# Side-chain variants of a minibinder against a Bacillus DUF3168 domain-containing protein

The target is a DUF3168 domain-containing protein from Bacillus.

Target sequence: MKYMAYVEKIDELIEEAVTININGVVFTGFSTICPYKIEEGKSYPVILDITVFDDIEINEGIDGVKNLKKMDNSFKYRISGILNRWFIDAGIIIIDEDEIFLEHSEYFNKYVEIEVDRINIEFVKES

Starting binder sequence: SRQAPIQALINAIQRIIAKLQSVIAKYQNAKPKGKGEEEKFKKIIRRLQKKLRLLQMILARLQAL

The predicted pose of the binder on its target:
Amino acid sequence: MKYMAYVEKIDELIEEAVTININGVVFTGFSTICPYKIEEGKSYPVILDITVFDDIEINEGIDGVKNLKKMDNSFKYRISGILNRWFIDAGIIIIDEDEIFLEHSEYFNKYVEIEVDRINIEFVKES
Amino acid sequence: SRQAPIQALINAIQRIIAKLQSVIAKYQNAKPKGKGEEEKFKKIIRRLQKKLRLLQMILARLQAL
């Protein structure tokens, strides 16, 4: 799923750390693929995926609220949404490029909370 | 003033690099229970090595400031 992301902030030291706004959802992700120069205050098409360095923590949620919550002084996020094999729907679609969700089919089509080490941002080149 | 924030970032990235190296070593040394699990561990190692290389590039740039 491609989204138009408004670039709110590019970190002065780690240029890969980018704060974006997609339809009012604001978060800081890591730019993994960026085939062009991006600028604060402009919008670009993006695809979102996740990075998990070790085992993923998945817990069933209760309240059904889809969101992204930044965890303390890090790039870690708690993502709340509906999980399936290919993505988590947290109000925005965040895909599973690394096939992390494959072994967790007991959580498919359920509202869950997952913890990820990073949300990755791929800036898509327009044709 | 800028040196203290840069050093703090360097230290944080070095800790993450050490964590990734530890997790990679865990999977490299693990005994898979079969061919399926062996291929799974190889995929995990490759993904983590790719992420490690990105962090090492960021670290090198920060250390050059």
């Amino acid at each position: 799923m491609k989204y138009m992301a408004y670039v709110e902030k590019i970190d002065e030291l780690i240029e890969e750390a980018v704060t974006i706004n997609i339809n009012g959802v604001v978060f800081t992700g890591f730019s993994t693929i960026c085939p062009y120069k991006i600028e604060e205050g402009k919008s670009y098409p993006v695809i979102l995926d996740i990075t998990v360095f070790d085992d993923i923590e998945i817990n069933e949620g209760i309240d059904g609220v889809k969101n992204l919550k930044k965890m303390d002084n890090s790039f870690k996020y708690r993502i709340s949404g509906i999980l399936n094999r290919w993505f988590i729907d947290a109000g925005i679609i965040i895909i599973d490029e690394d096939e992390i969700f494959l072994e967790h089919s007991e959580y498919f089509n359920k509202y869950v909370e997952i913890e990820v080490d990073r949300i990755n941002i791929e800036f898509v080149k327009e044709s | 003033s800028r040196q203290a924030p840069i050093q703090a970032l360097i230290n944080a990235i070095q800790r993450i690099i050490a964590k990734l190296q530890s997790v990679i070593a865990k999977y490299q040394n693990a005994k898979p229970k079969g061919k399926g699990e062996e291929e799974k561990f190889k995929k995990i190692i490759r993904r983590l090595q790719k992420k490690l290389r990105l962090l090492q590039m960021i670290l090198a740039r920060l250390q050059a400031l």

All structures and binding outcomes described here are computed predictions, with no experimental measurement behind them.

## p.Leu48Val and p.Ile58Asn

Combining p.Leu48Val and p.Ile58Asn in the binder's second helix reduces predicted binding. In the starting design, Leu48 rests against target Phe53, and Ile58 against target Ile14, Glu16 and Phe30. The variant cannot be placed reliably on the target, so its contacts are unknown. Shortening one hydrophobic side chain and making another polar probably weakens packing, although the two effects cannot be separated. The starting sequence remains the working design.

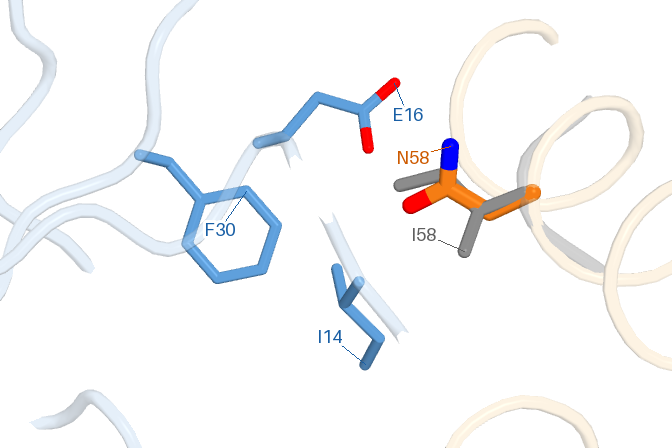
The p.Ile58Asn site, overlaid on the earlier design's pose, with the old side chain in gray, the new one in orange and target Ile14, Glu16 and Phe30 in blue. Each close-up shows one of several predicted models, with close polar atoms joined by dashes; some don't hold up in repeat predictions, and the text doesn't count them.

## p.Lys40Arg

With p.Lys40Arg, also in helix 2, predicted binding is essentially unchanged. Both lysine and arginine lie against target Glu103 and form a salt bridge with it, so either positive group appears to serve. Lys40 is retained.

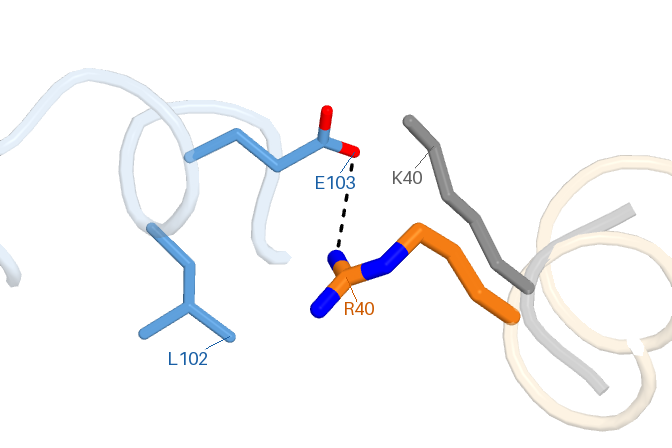
The p.Lys40Arg site beside target Leu102 and Glu103.

## p.Lys51Asn

The helix 2 mutation p.Lys51Asn improves predicted binding. The lysine packs against target Thr51 and Phe53, hydrogen-bonds to that threonine and pairs with target Asp98. Asparagine keeps the Phe53 contact and exchanges the others for a hydrogen bond to target Arg118, while binder Arg47 gains one to the backbone of target Val52. A short, neutral amide may be a better neighbour for the target's arginine than another positive charge, even at the cost of a salt bridge. This becomes the working design.

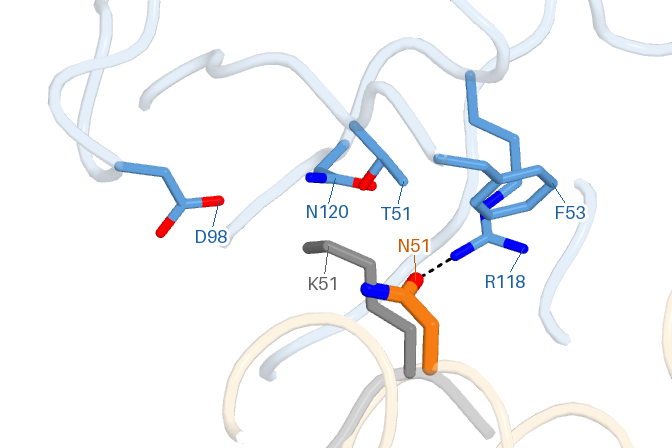
The p.Lys51Asn site among target Thr51, Phe53, Asp98 and Arg118.

## p.Lys19Thr

Introducing p.Lys19Thr in helix 1 leaves predicted binding about the same. Neither side chain touches the target consistently in this design, which may explain the tolerance. Binder Leu54 gains a contact with target Thr32 without evident benefit, and the mutation is not carried forward.

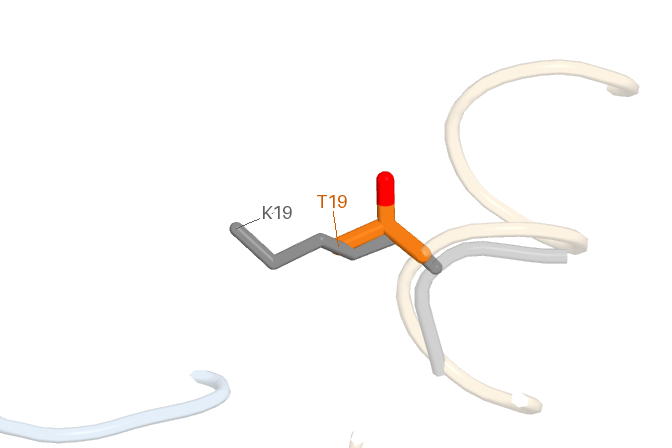
The p.Lys19Thr site, with no target residue near enough to be drawn.

## p.Arg47Lys

After p.Arg47Lys in helix 2, predicted binding is effectively unchanged. Lysine preserves the packing and salt bridge with target Asp98 but lacks arginine's hydrogen bond to the target Val52 backbone. Elsewhere, binder Lys26 gains a salt bridge to target Asp55, binder Lys43 loses one to target Glu99, and binder Lys40 no longer packs against target Glu103. These shifts seem either minor or mutually compensating. The working design keeps Arg47.

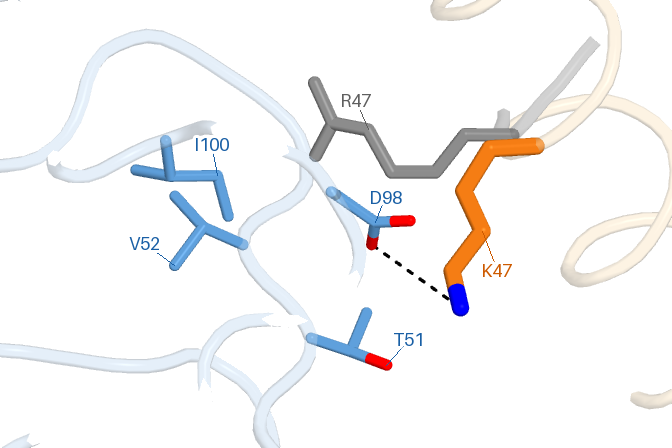
The p.Arg47Lys site with target Thr51, Val52, Asp98 and Ile100.

## p.Val23Ile and p.Asn51Glu

A design carrying p.Val23Ile in helix 1 and p.Asn51Glu in helix 2 shows no appreciable change in predicted binding. The larger isoleucine keeps valine's contact with target Asp54 and also reaches target Phe53. Glutamate replaces the hydrogen bond to target Arg118 with a salt bridge and touches target Thr51 as well as Phe53. Binder Lys40 loses its packing against target Glu103. The added contacts bring no net gain, and neither mutation is kept.

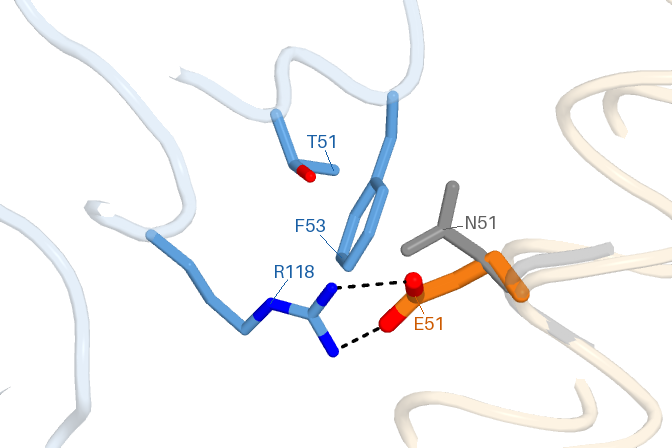
The p.Asn51Glu site with target Thr51, Phe53 and Arg118.

## p.Leu55Tyr

With p.Leu55Tyr in helix 2, predicted binding is greatly improved. Leucine only grazes target Arg118, whereas tyrosine hydrogen-bonds to it and packs against target Phe30 and Phe53. Tyrosine appears well matched to this mixed surface, offering a ring to the aromatic residues and a hydroxyl group to the arginine.

Binder Lys26 also gains a salt bridge to target Asp55. The packing of binder Lys40 against target Glu103 and the bond from binder Arg47 to the target Val52 backbone both disappear, suggesting that neither is essential. Tyr55 joins Asn51 in the working design.

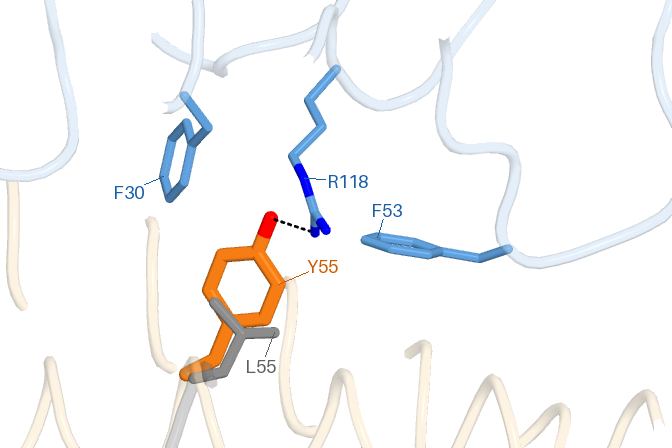
The p.Leu55Tyr site with target Phe30, Phe53 and Arg118.

## p.Lys19Tyr and p.Asn51Glu

Together, p.Lys19Tyr and p.Asn51Glu reduce predicted binding. In the current working design, Lys19 forms a salt bridge with target Asp54, which tyrosine trades for contact with target Phe53. Binder Glu51 again pairs with target Arg118 and lies against target Thr51 and Phe53. Binder Tyr27 gains a hydrogen bond to target Asp54, while binder Ile58 loses touch with target Phe30. The cost could come from the missing lysine salt bridge or from glutamate fitting less well beside binder Tyr55. Both mutations are set aside.

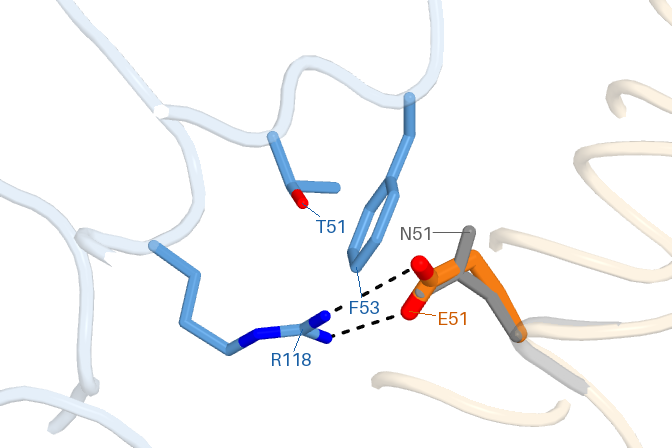
Target Thr51, Phe53 and Arg118 around the p.Asn51Glu site.

## p.Ile13Ala and p.Val23Leu

When p.Ile13Ala and p.Val23Leu are made in helix 1, predicted binding is reduced. Binder Ile13 touches target Ile14, a contact that the small alanine does not maintain. Leucine at position 23 adds target Phe53 to the existing contact with target Asp54, and binder Tyr27 gains a hydrogen bond to that aspartate. Salt bridges from binder Lys26 and Arg47 to target Asp55 and Asp98, respectively, are lost. Poorer hydrophobic packing at binder position 13 is a plausible cause, but it is not tested alone. The working design stands.

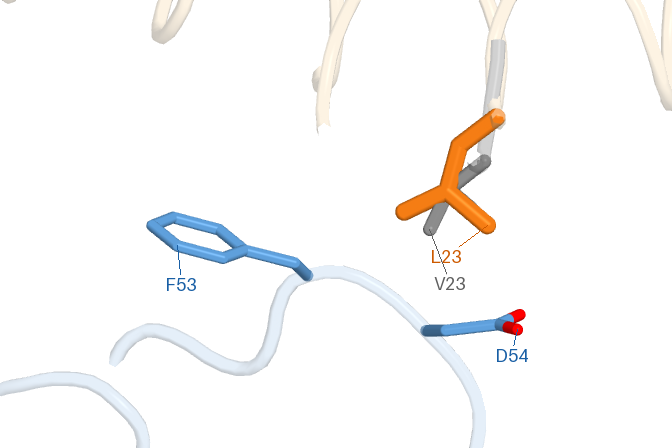
The p.Val23Leu site beside target Phe53 and Asp54.

## p.Asn51Gln

On its own, p.Asn51Gln reduces predicted binding. Glutamine still hydrogen-bonds to target Arg118, but its packing moves from target Phe53 to target Thr51. Since the side chains differ only by a methylene group, the length and placement of the amide seem to matter beyond the mere presence of the bond. Asn51 stays.

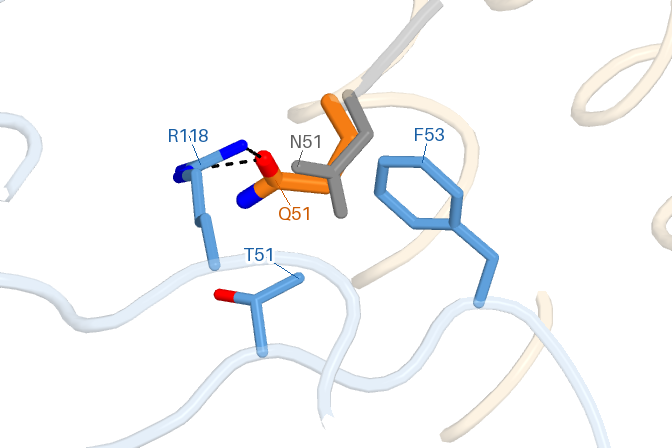
The p.Asn51Gln site with target Thr51, Phe53 and Arg118.

## p.Ala12Asn and p.Ile58Asn

Pairing p.Ala12Asn in helix 1 with p.Ile58Asn in helix 2 gives reduced predicted binding. Alanine scarcely reaches target Asn73, whereas binder Asn12 hydrogen-bonds to its backbone. At position 58, asparagine keeps the contact with target Ile14, replaces packing against target Glu16 with a hydrogen bond, and loses target Phe30. Binder Leu54 now also meets Glu16. The new polar bonds may fail to repay the loss of isoleucine's hydrophobic surface, and neither mutation is adopted.

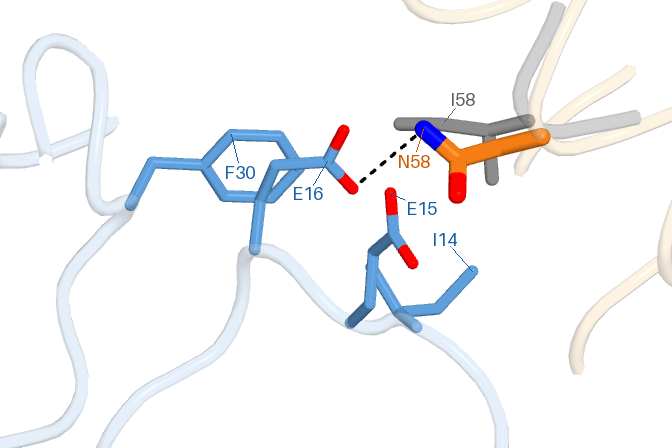
The p.Ile58Asn site with target Ile14, Glu15, Glu16 and Phe30.

## p.Ile58Thr

The single mutation p.Ile58Thr reduces predicted binding. Of isoleucine's target partners, Ile14, Glu16 and Phe30, threonine retains only Ile14, and binder Arg61 loses its salt bridge to target Glu15. Threonine is branched like isoleucine but smaller and more polar. Along with both asparagine-containing variants at this position, the result suggests a need for hydrophobic bulk. Ile58 is retained.

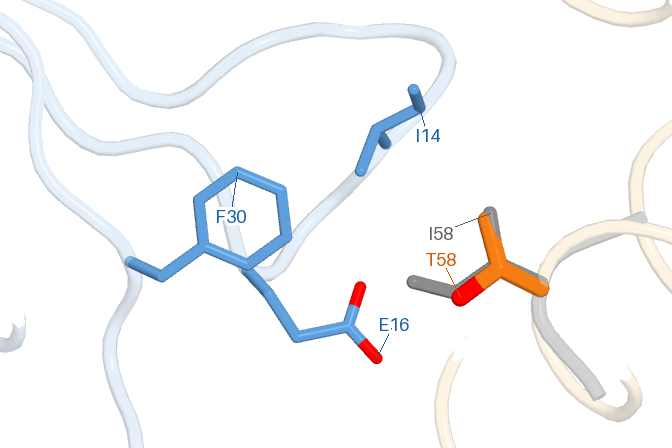
The p.Ile58Thr site with target Ile14, Glu16 and Phe30.

## p.Pro5Arg and p.Ala12Leu

With p.Pro5Arg and p.Ala12Leu in helix 1, predicted binding is improved. Proline has no lasting contact with the target, while arginine forms a salt bridge with target Asp11 and lies against target Leu13. Leucine extends to target Ser74 and Phe75, where alanine only brushes target Asn73. Binder Ile58 loses its contact with target Phe30.

Charge pairing and added hydrophobic burial could each contribute, as could removing a proline from a helix, so neither mutation can be credited alone. Both enter the working design.

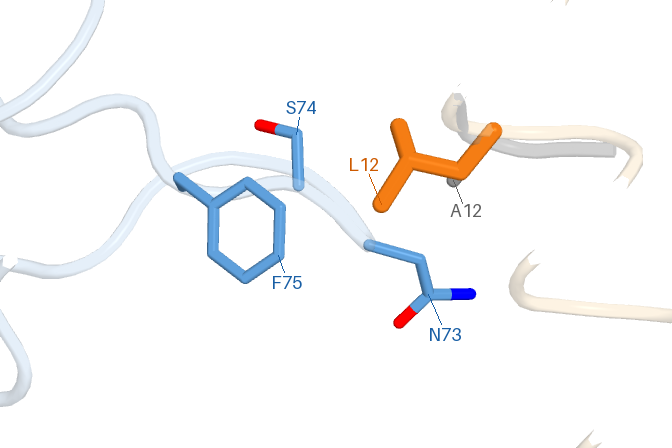
The p.Ala12Leu site beside target Asn73, Ser74 and Phe75.

## p.Leu12Gln and p.Arg15Ser

The helix 1 pair p.Leu12Gln and p.Arg15Ser leaves predicted binding roughly unchanged. Glutamine remains against target Phe75 but loses target Ser74, and neither residue at binder position 15 engages the target steadily. Position 12 therefore does not seem to require leucine, perhaps because glutamine also reaches the aromatic ring. The working design keeps Leu12 and Arg15.

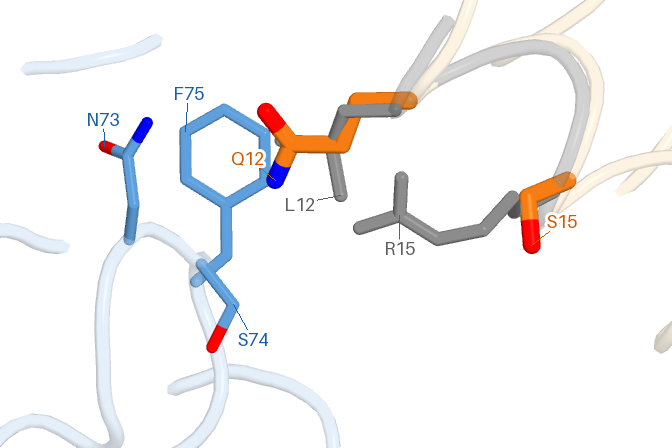
The p.Leu12Gln and p.Arg15Ser sites with target Asn73, Ser74 and Phe75.

## p.Leu62Tyr

Near the end of helix 2, p.Leu62Tyr reduces predicted binding. Tyrosine preserves leucine's packing against target Leu13 and Ile14 and adds hydrogen bonds to their backbone, while binder Tyr27 gains a hydrogen bond to target Asp55. These contacts do not explain the reduction. Leu62 remains in place.

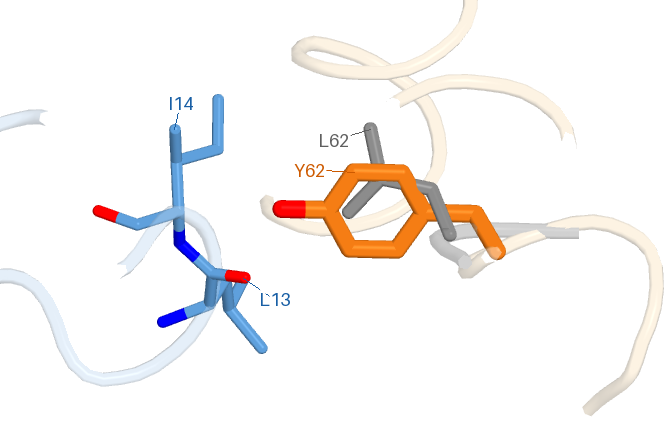
The p.Leu62Tyr site beside target Leu13 and Ile14.

## p.Asn51Gln and p.Tyr55Phe

In the design with p.Asn51Gln and p.Tyr55Phe, predicted binding is sharply reduced. Binder Asn51 and Tyr55 both hydrogen-bond to target Arg118, and neither replacement does. Glutamine instead rests against target Thr51 and Phe53. Phenylalanine, which lacks the hydroxyl group, touches target Phe30 and Arg118 but no longer Phe53.

Covering a charged arginine without supplying polar partners is a likely penalty. However, p.Asn51Gln is already unfavorable alone, so the loss cannot be assigned wholly to the missing hydroxyl. Neither mutation is carried forward.

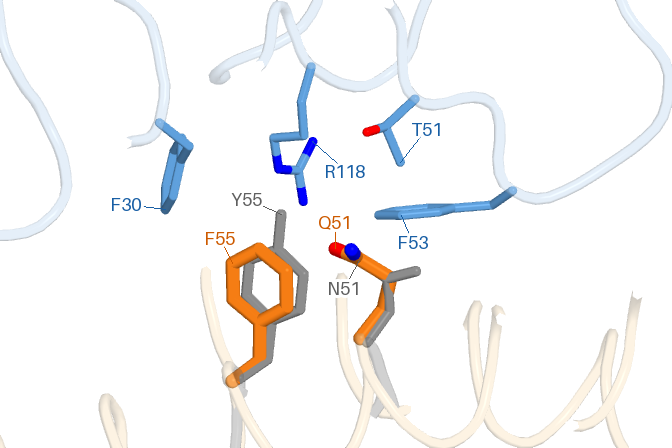
The p.Tyr55Phe and p.Asn51Gln sites with target Phe30, Thr51, Phe53 and Arg118.

## p.Ile6Val

Following p.Ile6Val in helix 1, predicted binding is much the same. Valine still meets target Leu13, so the smaller hydrophobic side chain appears sufficient. Binder Leu54 gains a contact with target Phe30 without clear effect, and Ile6 is retained.

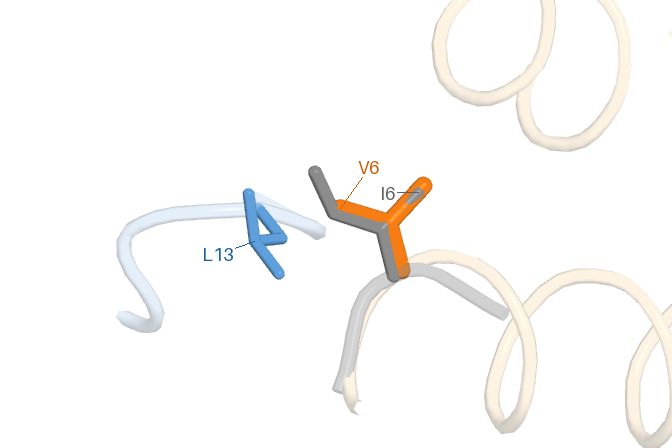
The p.Ile6Val site beside target Leu13.

## p.Arg47Lys alongside Arg5, Leu12 and Tyr55

Repeated in the current working design, p.Arg47Lys leaves predicted binding essentially unchanged. Both side chains lie against target Asp98 and form a salt bridge with it. Agreement across two backgrounds suggests that either basic residue suits this position. Arg47 stays.

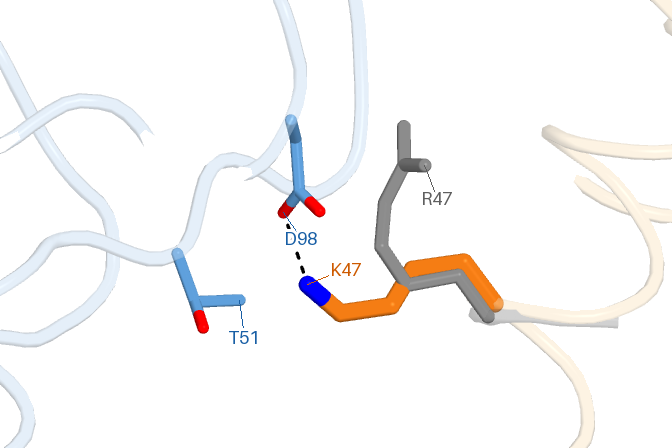
The p.Arg47Lys site with target Thr51 and Asp98.

## p.Leu62Met

With p.Leu62Met, predicted binding holds about level. Methionine keeps the contact with target Leu13 but not that with target Ile14. A flexible hydrophobic side chain of roughly leucine's size seems acceptable here, in contrast to the bulkier tyrosine. The mutation is not adopted.

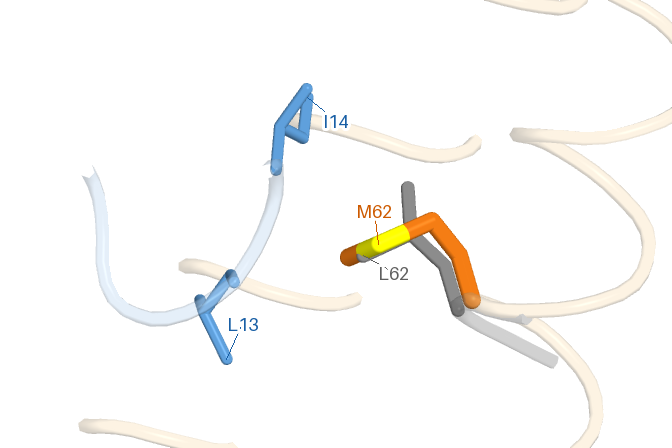
The p.Leu62Met site beside target Leu13 and Ile14.

## The design with p.Pro5Arg, p.Ala12Leu, p.Lys51Asn and p.Leu55Tyr

The best design overall carries these four mutations. Its predicted binding is greatly improved over that of the starting sequence, and its interface is modelled with confidence.

Final binder sequence: SRQARIQALINLIQRIIAKLQSVIAKYQNAKPKGKGEEEKFKKIIRRLQKNLRLYQMILARLQAL

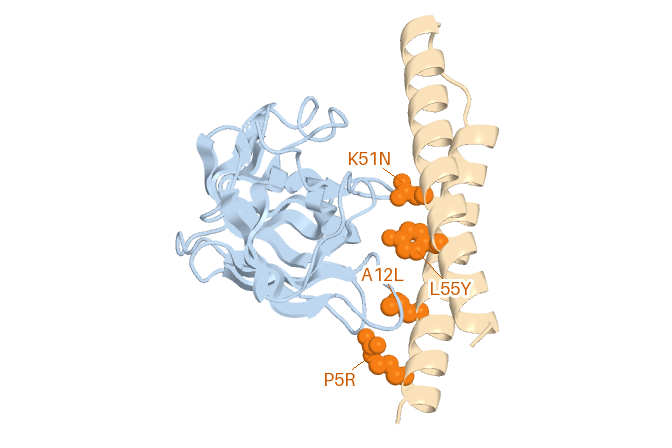
The whole final complex, with the target in pale blue, the binder in pale orange and the side chains that differ from the start as orange spheres.

## What the target wants from a binder

The predictions most clearly favor tyrosine at binder position 55 and asparagine at 51. Both hydrogen-bond to target Arg118, and the tyrosine also covers target Phe30 and Phe53. At position 51, lysine and glutamine fare worse, and glutamate shows no advantage in either combination tried.

Around this centre, the models favor hydrophobic packing. Binder Ile16, Leu20 and Leu48 surround target Phe53, while binder Ile6, Leu9, Ile58 and Leu62 cover the target loop bearing Leu13 and Ile14. Isoleucine is preferred to smaller polar residues at 58, whereas valine is tolerated at 6 and methionine at 62. Arginine at 5, facing target Asp11, and leucine at 12, reaching target Phe75, are favored as a pair, with glutamine apparently acceptable at 12.

Basic binder residues at 26, 40, 47 and 61 complement the target's acidic loops, and lysine and arginine appear interchangeable at 40 and 47. The predictions argue against removing the polar partners of target Arg118, placing a small polar residue at binder position 58 or tyrosine at 62 and, less certainly, truncating binder Ile13. An added hydrogen bond or salt bridge does not by itself ensure improved predicted binding.